Researcher: The target is a DUF1579 domain-containing protein from Pseudomonadota. Its site spans several strands and their adjoining loops.

Target sequence: MKNQLLIAMCTVVLASPVLASDKEKGTLADVGMDKTDGCMTGPTAQFGRYVGDWDIADETLSQDGKTWTRGPGARWHFTCVGNGTAIQDFWMPNGGGFGTNLRMYDKDKGAWDIAWTNKGNTAMAHISAVQNADGHIVMHFVAPKPNPARRITFFPPDENGWNWQLEISTDGEKSWRTVYRIKATRR

Starting minibinder, 88 residues: MDFFKNPDLSEEEKEAVRKALESAKEAAKLGDGDSPEEQAAKMEKARELLSNAESLEDAILIAFLLNFHGILSQASADAAIKELNKIR

A model of the two together, with the target as the first chain:
């Protein structure tokens, strides 16, 4: 499913400071992906609050545009990279596939720059995101720009998890319609 | 209701959907990797679903959903949507 592929990507990279000698080589701790504190402070916490392991219940607007179809679900894992350098997520749909986003806050812009890729992709997508006053993180494709236009929203987590949606506009961004929606609950 | 028989739609709107289907078909020949038989089946499904559209905006939504569900390639859906947007 191409929409599931928009949020699913592969990971590369690392760099962690050398820490005390008790860390086993080749582990996530060895490469600086075990600490989360730096992702939980300042603007980085905007996506840092999603760090964790999530079960995804998804629904897709059916091909006829009239009914909702329950999707196969997914596991969605968010991790803190470099203790505040980035948030990276791993999208693992139950029906197969894989994707990852590397999400980096740019304090000069007041916005996130996000690189998305997935299995089989030969180029990254560049996505920009801003948290609004209601705490919603609203995302737009910078390049390549989709047609029809797309808008993604992460809703703030609460005790029951969090919601997410993909919208499109068929009328030049005058109105928006949800075509894919997610309820995430902590594993 | 059949989109092509809907009296509330203009002939211009009906022609735009015909052109969208033609453009999607041509795009499929150039890049999809499907056999001619597979391409024909996908195009017949696309025609069937678009025949149920109730407006031009609905046709654009359906073209997007056809790609989203893997029935049309990105190239075919882009070509179709480009044609539909010409008259909006």
């Amino acid at each position: 499913m191409k929409n599931q592929l928009l949020i699913a990507m592969c990971t590369v990279v690392l760099a962690s400071p050398v820490l005390a000698s008790d860390k086993e080589k080749g582990t996530l701790a060895d490469v600086g992906m075990d600490k989360t504190d730096g992702c939980m402070t300042g603007p980085t916490a905007q996506f840092g609050r999603y760090v964790g392991d999530w079960d995804i219940a998804d629904e897709t607007l059916s091909q006829d545009g009239k009914t909702w179809t329950r999707g196969p679900g997914a596991r969605w894992h968010f991790t803190c990279v470099g203790n505040g350098t980035a948030i990276q997520d791993f999208w693992m749909p139950n029906g197969g596939g894989f994707g990852t986003n590397l999400r980096m806050y740019d304090k000069d812009k007041g916005a996130w720059d996000i690189a998305w890729t997935n299995k089989g992709n030969t180029a990254m997508a560049h996505i920009s995101a801003v948290q609004n006053a209601d705490g919603h993180i609203v995302m737009h494709f910078v390049a390549p720009k989709p047609n029809p236009a797309r808008r993604i929203t992460f809703f703030p987590p609460d005790e029951n998890g969090w919601n997410w949606q993909l919208e499109i506009s068929t009328d030049g961004e005058k109105s928006w319609r949800t075509v894919y929606r997610i309820k995430a609950t902590r594993r | 209701m059949d989109f092509f028989k809907n009296p509330d739609l203009s002939e211009e709107e009906k022609e735009a959907v015909r052109k969208a289907l033609e453009s999607a078909k041509e795009a499929a020949k150039l890049g999809d990797g499907d056999s001619p038989e597979e391409q024909a089946a996908k195009m017949e499904k696309a025609r069937e679903l678009l025949s149920n559209a109730e407006s031009l905006e609905d046709a654009i939504l359906i073209a997007f959903l056809l790609n989203f569900h893997g029935i049309l390639s990105q190239a075919s859906a882009d070509a179709a949507i480009k044609e539909l947007n010409k008259i909006r």

How do they meet?

Modeller: All structures and binding effects discussed here are computed, and none is measured. On binder helix 3, F64 lies against target P148, R150, I168 and V179, while I60, L65, F68 and H69 also touch the site. Binder L49, I81 and R88 add contacts from outside that helix. Each mutant is compared with its parent, the best design so far.

Researcher: What does H69Y do in helix 3?

Modeller: It is expected to reduce affinity sharply. The histidine rests against target T60 and Q63 and hydrogen-bonds to the backbone of target L61. The mutant has no reliable placement, perhaps because the longer tyrosine cannot reproduce that bond.

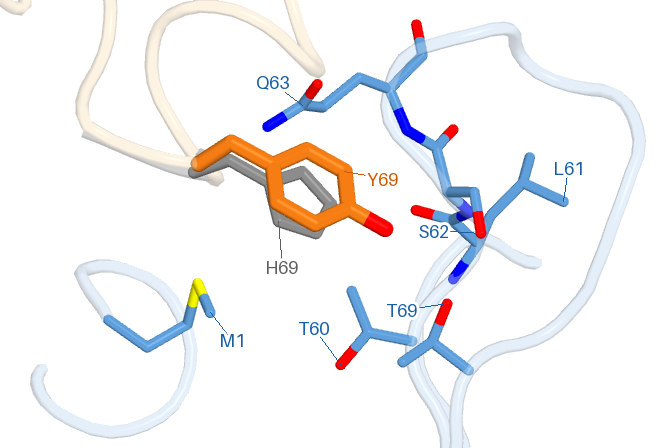
H69Y on the parent's pose, with the old side chain gray, the new one orange, and target residues, including T60, L61 and Q63, blue. Here and below, any dashes link polar atoms that lie close in one sampled model; the text goes by what most predictions agree on, which may be fewer bonds.

Researcher: And S73Q, in the loop after that helix?

Modeller: It underperforms badly in silico. The serine has no persistent target contact, yet the mutant's docking is uncertain. The contacts do not explain this.

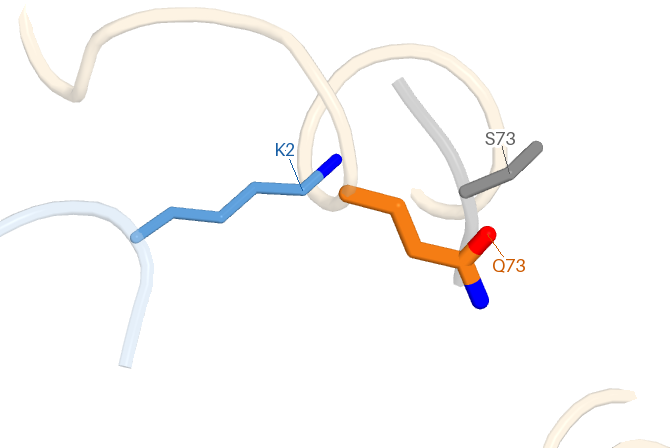
S73Q on the parent's pose, with target K2.

Researcher: Suppose F64R and L65F in helix 3 come with R88I at the C-terminus.

Modeller: They are expected to reduce affinity greatly. In the parent, binder L65 meets target L61, Q63 and V179, and R88 hydrogen-bonds to the target's T170 backbone. No dependable complex emerges for the mutant. Putting a charge on F64's largely nonpolar patch could be costly, but the edits cannot be separated.

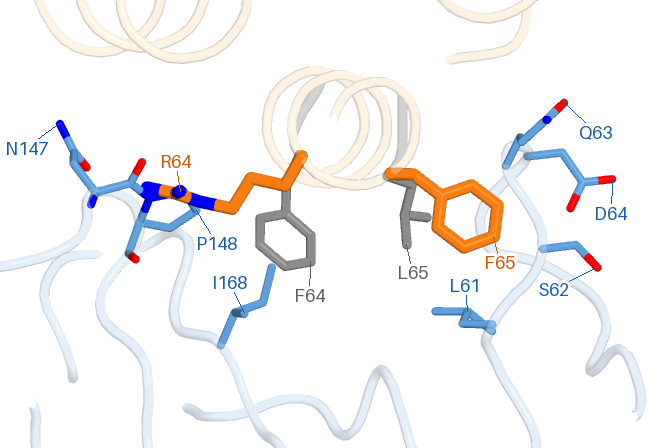
L65F and F64R on the parent's pose, with target L61, Q63, P148 and I168.

Researcher: What about D8N, in an early loop?

Modeller: This outperforms the parent in silico and is carried forward. The edit removes a negative charge and the binder shifts position, but neither side chain steadily touches the target, so no direct contact accounts for the gain.

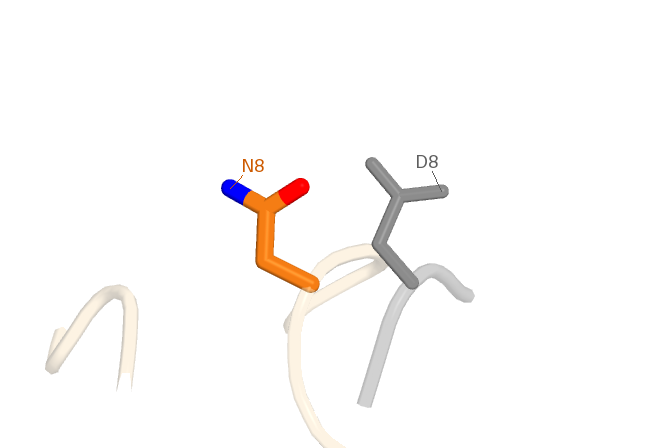
D8N, with no target residue near enough to draw.

Researcher: How does L65V fare in helix 3?

Modeller: It is expected to reduce affinity steeply. Leucine reaches target L61, Q63 and V179, whereas the valine mutant cannot be placed with confidence. Valine is shorter and less suited to helices, so it probably fills that space poorly.

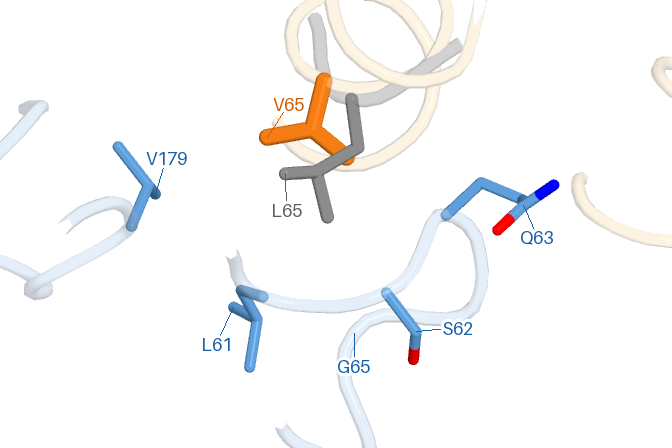
L65V on the parent's pose, with target L61, Q63 and V179.

Researcher: Take L49H in helix 2, along with F64A and R88H.

Modeller: That mutant underperforms by a wide margin in silico. The pose moves, and H49 keeps target Q63 but loses D64. Alanine retains target P148 without the ring's contacts to I168 and V179, and H88 gives up a light touch on the target's T170 loop. Lost hydrophobic packing plausibly contributes.

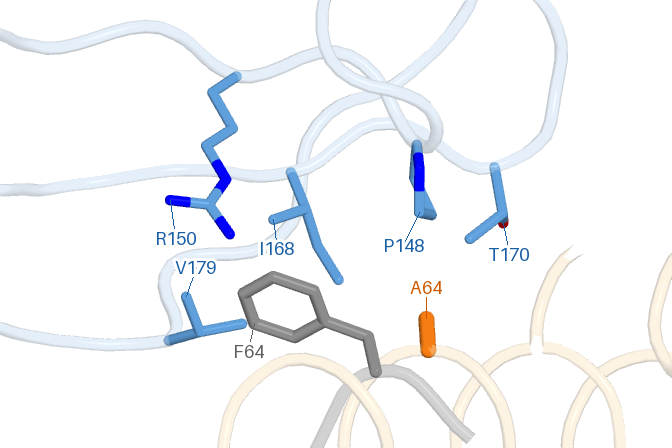
F64A, with target P148, I168 and V179.

Researcher: What happens with L61K in the binder's helix 3?

Modeller: It is expected to reduce affinity substantially. This leucine sits against target I168, and with lysine the binding mode is unresolved. A charged group likely makes a poor neighbour for that hydrophobic side chain.

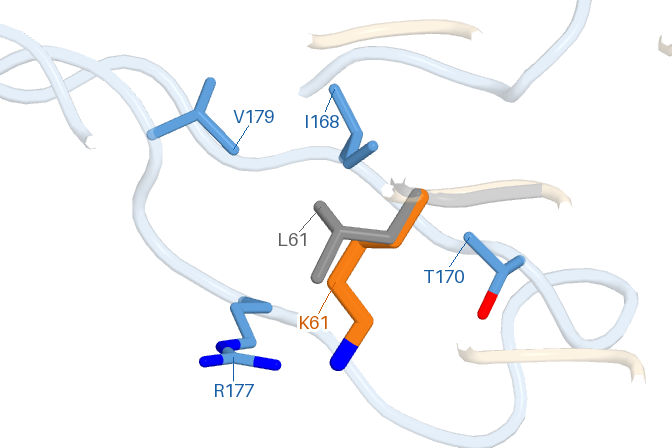
Binder L61K on the parent's pose, with target I168, R177 and V179.

Researcher: And I62L in helix 3, combined with F64Y and R88A?

Modeller: In silico, it underperforms severely. The parent's I62 only grazes target Q63 and D64, while F64 covers target P148, I168 and V179. The mutant finds no convincing pose. Burying tyrosine's hydroxyl might be unfavorable, though either other edit could be responsible.

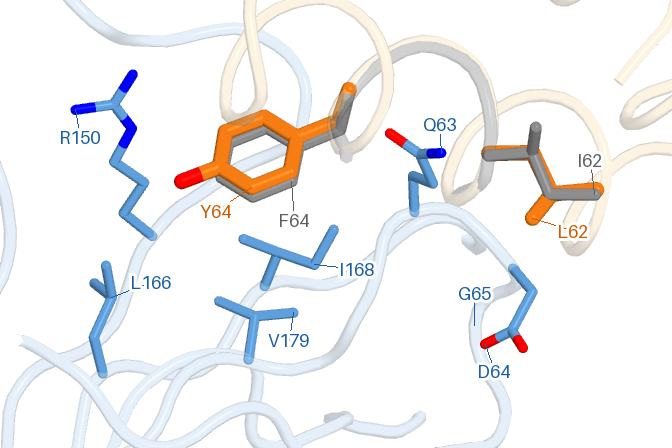
F64Y and I62L, with target Q63, D64, I168 and V179.

Researcher: What does F64L do alone?

Modeller: It is expected to reduce affinity. Leucine keeps target I168 but loses P148 and V179. Elsewhere, binder F68 trades target Y180 for V179, H69 gains target T69, and I81 settles against target P148. These adjustments apparently cannot replace the broad aromatic ring.

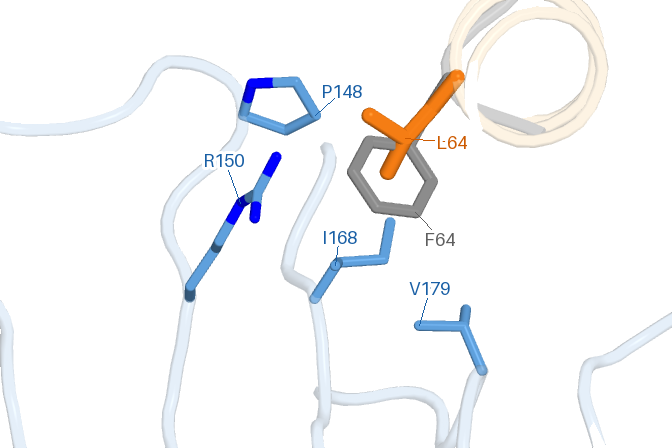
F64L, with target P148, I168 and V179.

Researcher: How about I62K?

Modeller: It underperforms in silico. The faint contact with target Q63 and D64 disappears, and the binder docks differently. So small a contact explains little, although isoleucine may also support the binder's own fold.

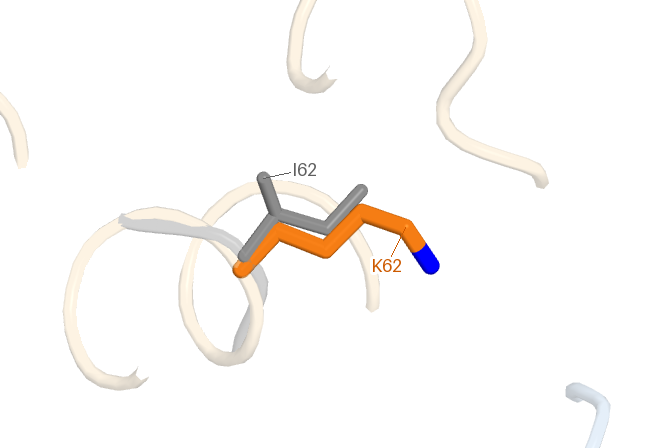
I62K, with the parent laid onto the mutant's pose and no target residue near enough to draw.

Researcher: Consider L65F and F68L in helix 3, plus I81V in helix 4.

Modeller: Together they are expected to reduce affinity markedly. In the parent, L65 fits against target L61, Q63 and V179, F68 meets target T60, L166 and Y180, and I81 skims target N147 and P148. The mutant lacks a trustworthy pose. All the edits remain hydrophobic, which suggests that shape matters too.

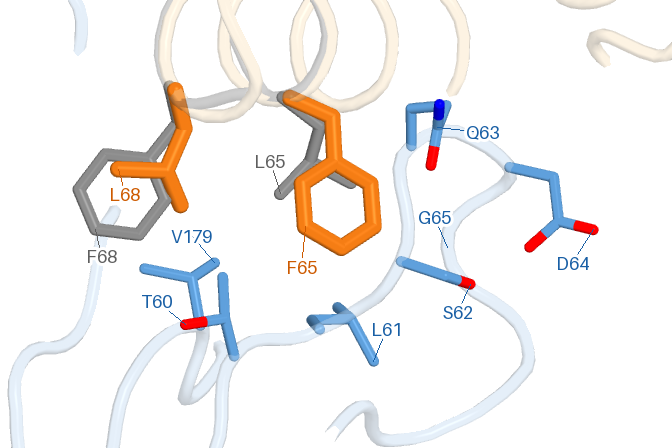
L65F and F68L on the parent's pose, with target T60, L61, Q63 and V179.

Researcher: What of K29E in a loop, E57D in helix 3 and N85Q in helix 4?

Modeller: This mutant strongly outperforms the parent in silico, and all three edits are kept. D57 stays against target T170 and adds a hydrogen bond to it. Q85 hydrogen-bonds to target N147, which the shorter asparagine only brushed. Binder F64 gains target R150, and I81 closes onto target P148, while position 29 has no steady contact before or after. Better-matched polar side-chain lengths may explain the gain, but no edit is isolated.

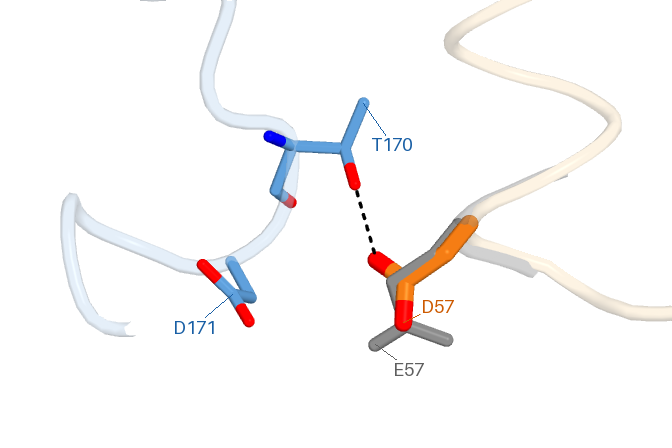
E57D, with target T170 and D171.

Researcher: From that parent, what do L49V in helix 2 and I60M and F68N in helix 3 do?

Modeller: They are expected to reduce affinity. V49 still meets target Q63 and D64, and M60 still meets target T170. N68, however, loses target L166 and Y180 and scarcely reaches T60, making the missing ring the likeliest cause. Binder L66 also gains target Q63, while F64 loses target R150.

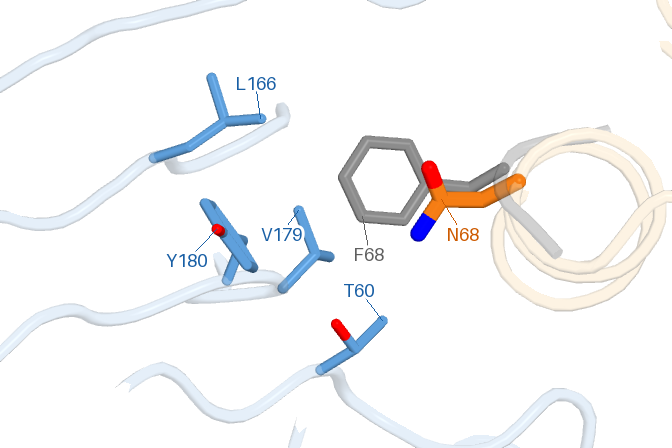
F68N, with target T60, L166 and Y180.

Researcher: And I62N?

Modeller: It underperforms the parent in silico. Asparagine still grazes target Q63 and D64, and now G65. Binder K45 gains a hydrogen bond to target Q63, but F64 loses target R150. As with lysine, a polar residue here may unsettle how helix 3 sits.

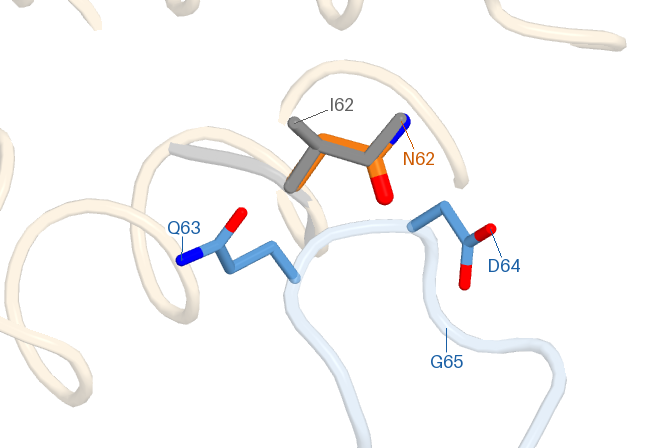
I62N, with target Q63, D64 and G65.

Researcher: What if D57R and F64L accompany D78H in helix 4?

Modeller: The combination is expected to reduce affinity drastically. In the parent, D57 bonds to target T170, F64 covers the patch around target I168, and D78 lightly touches target N147. The mutant's placement is uncertain. F64L alone was less damaging on an earlier parent, so the other edits may add to the cost.

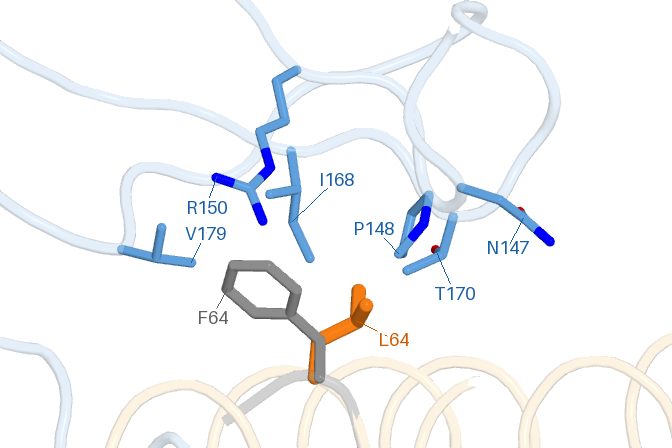
F64L on the parent's pose, with target P148, R150, I168 and V179.

Researcher: How do D57E, F68L and Q85D fare together?

Modeller: They underperform in silico. E57 touches target T170 without the hydrogen bond, D85 loses the bond to target N147, and L68 keeps target T60 but not L166 or Y180. Both the polar and the packing losses could contribute.

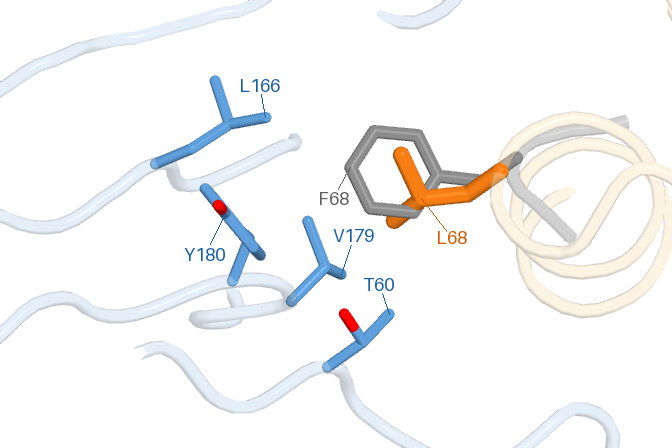
F68L, with target T60, L166 and Y180.

Researcher: Which design is best overall?

Modeller: The one carrying D8N, K29E, E57D and N85Q. It far outperforms the start in silico, with a confidently predicted interface.

Its sequence: MDFFKNPNLSEEEKEAVRKALESAKEAAELGDGDSPEEQAAKMEKARELLSNAESLDDAILIAFLLNFHGILSQASADAAIKELQKIR

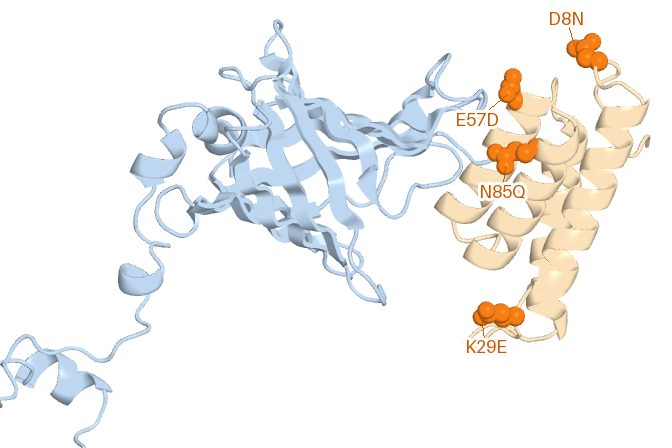
The final complex, with the target pale blue, the binder pale orange and side chains that differ from the start as orange spheres.

Researcher: So what does this target want from a binder?

Modeller: The predictions favor a closely fitted hydrophobic face on helix 3. That means leucine at binder 61 against target I168, phenylalanine at 64 across target P148, R150, I168 and V179, and leucine at 65 against target L61, Q63 and V179. Beside them, histidine at 69 bonds to the target's L61 backbone. Single edits support each of these choices. Phenylalanine at 68, against target T60, L166 and Y180, also looks preferred, though it changes only in combinations.

Around that face, the predictions favor polar groups of suitable reach: binder D57 for target T170, Q85 for target N147, and R88 for the target's T170 backbone. That evidence also comes from combined edits. Asparagine at binder 8 is favored for reasons the contacts leave open.

They argue against adding charge to the hydrophobic face, shrinking its side chains, replacing H69 with tyrosine or making I62 polar. Even a residue without steady target contacts can be sensitive, as S73Q suggests.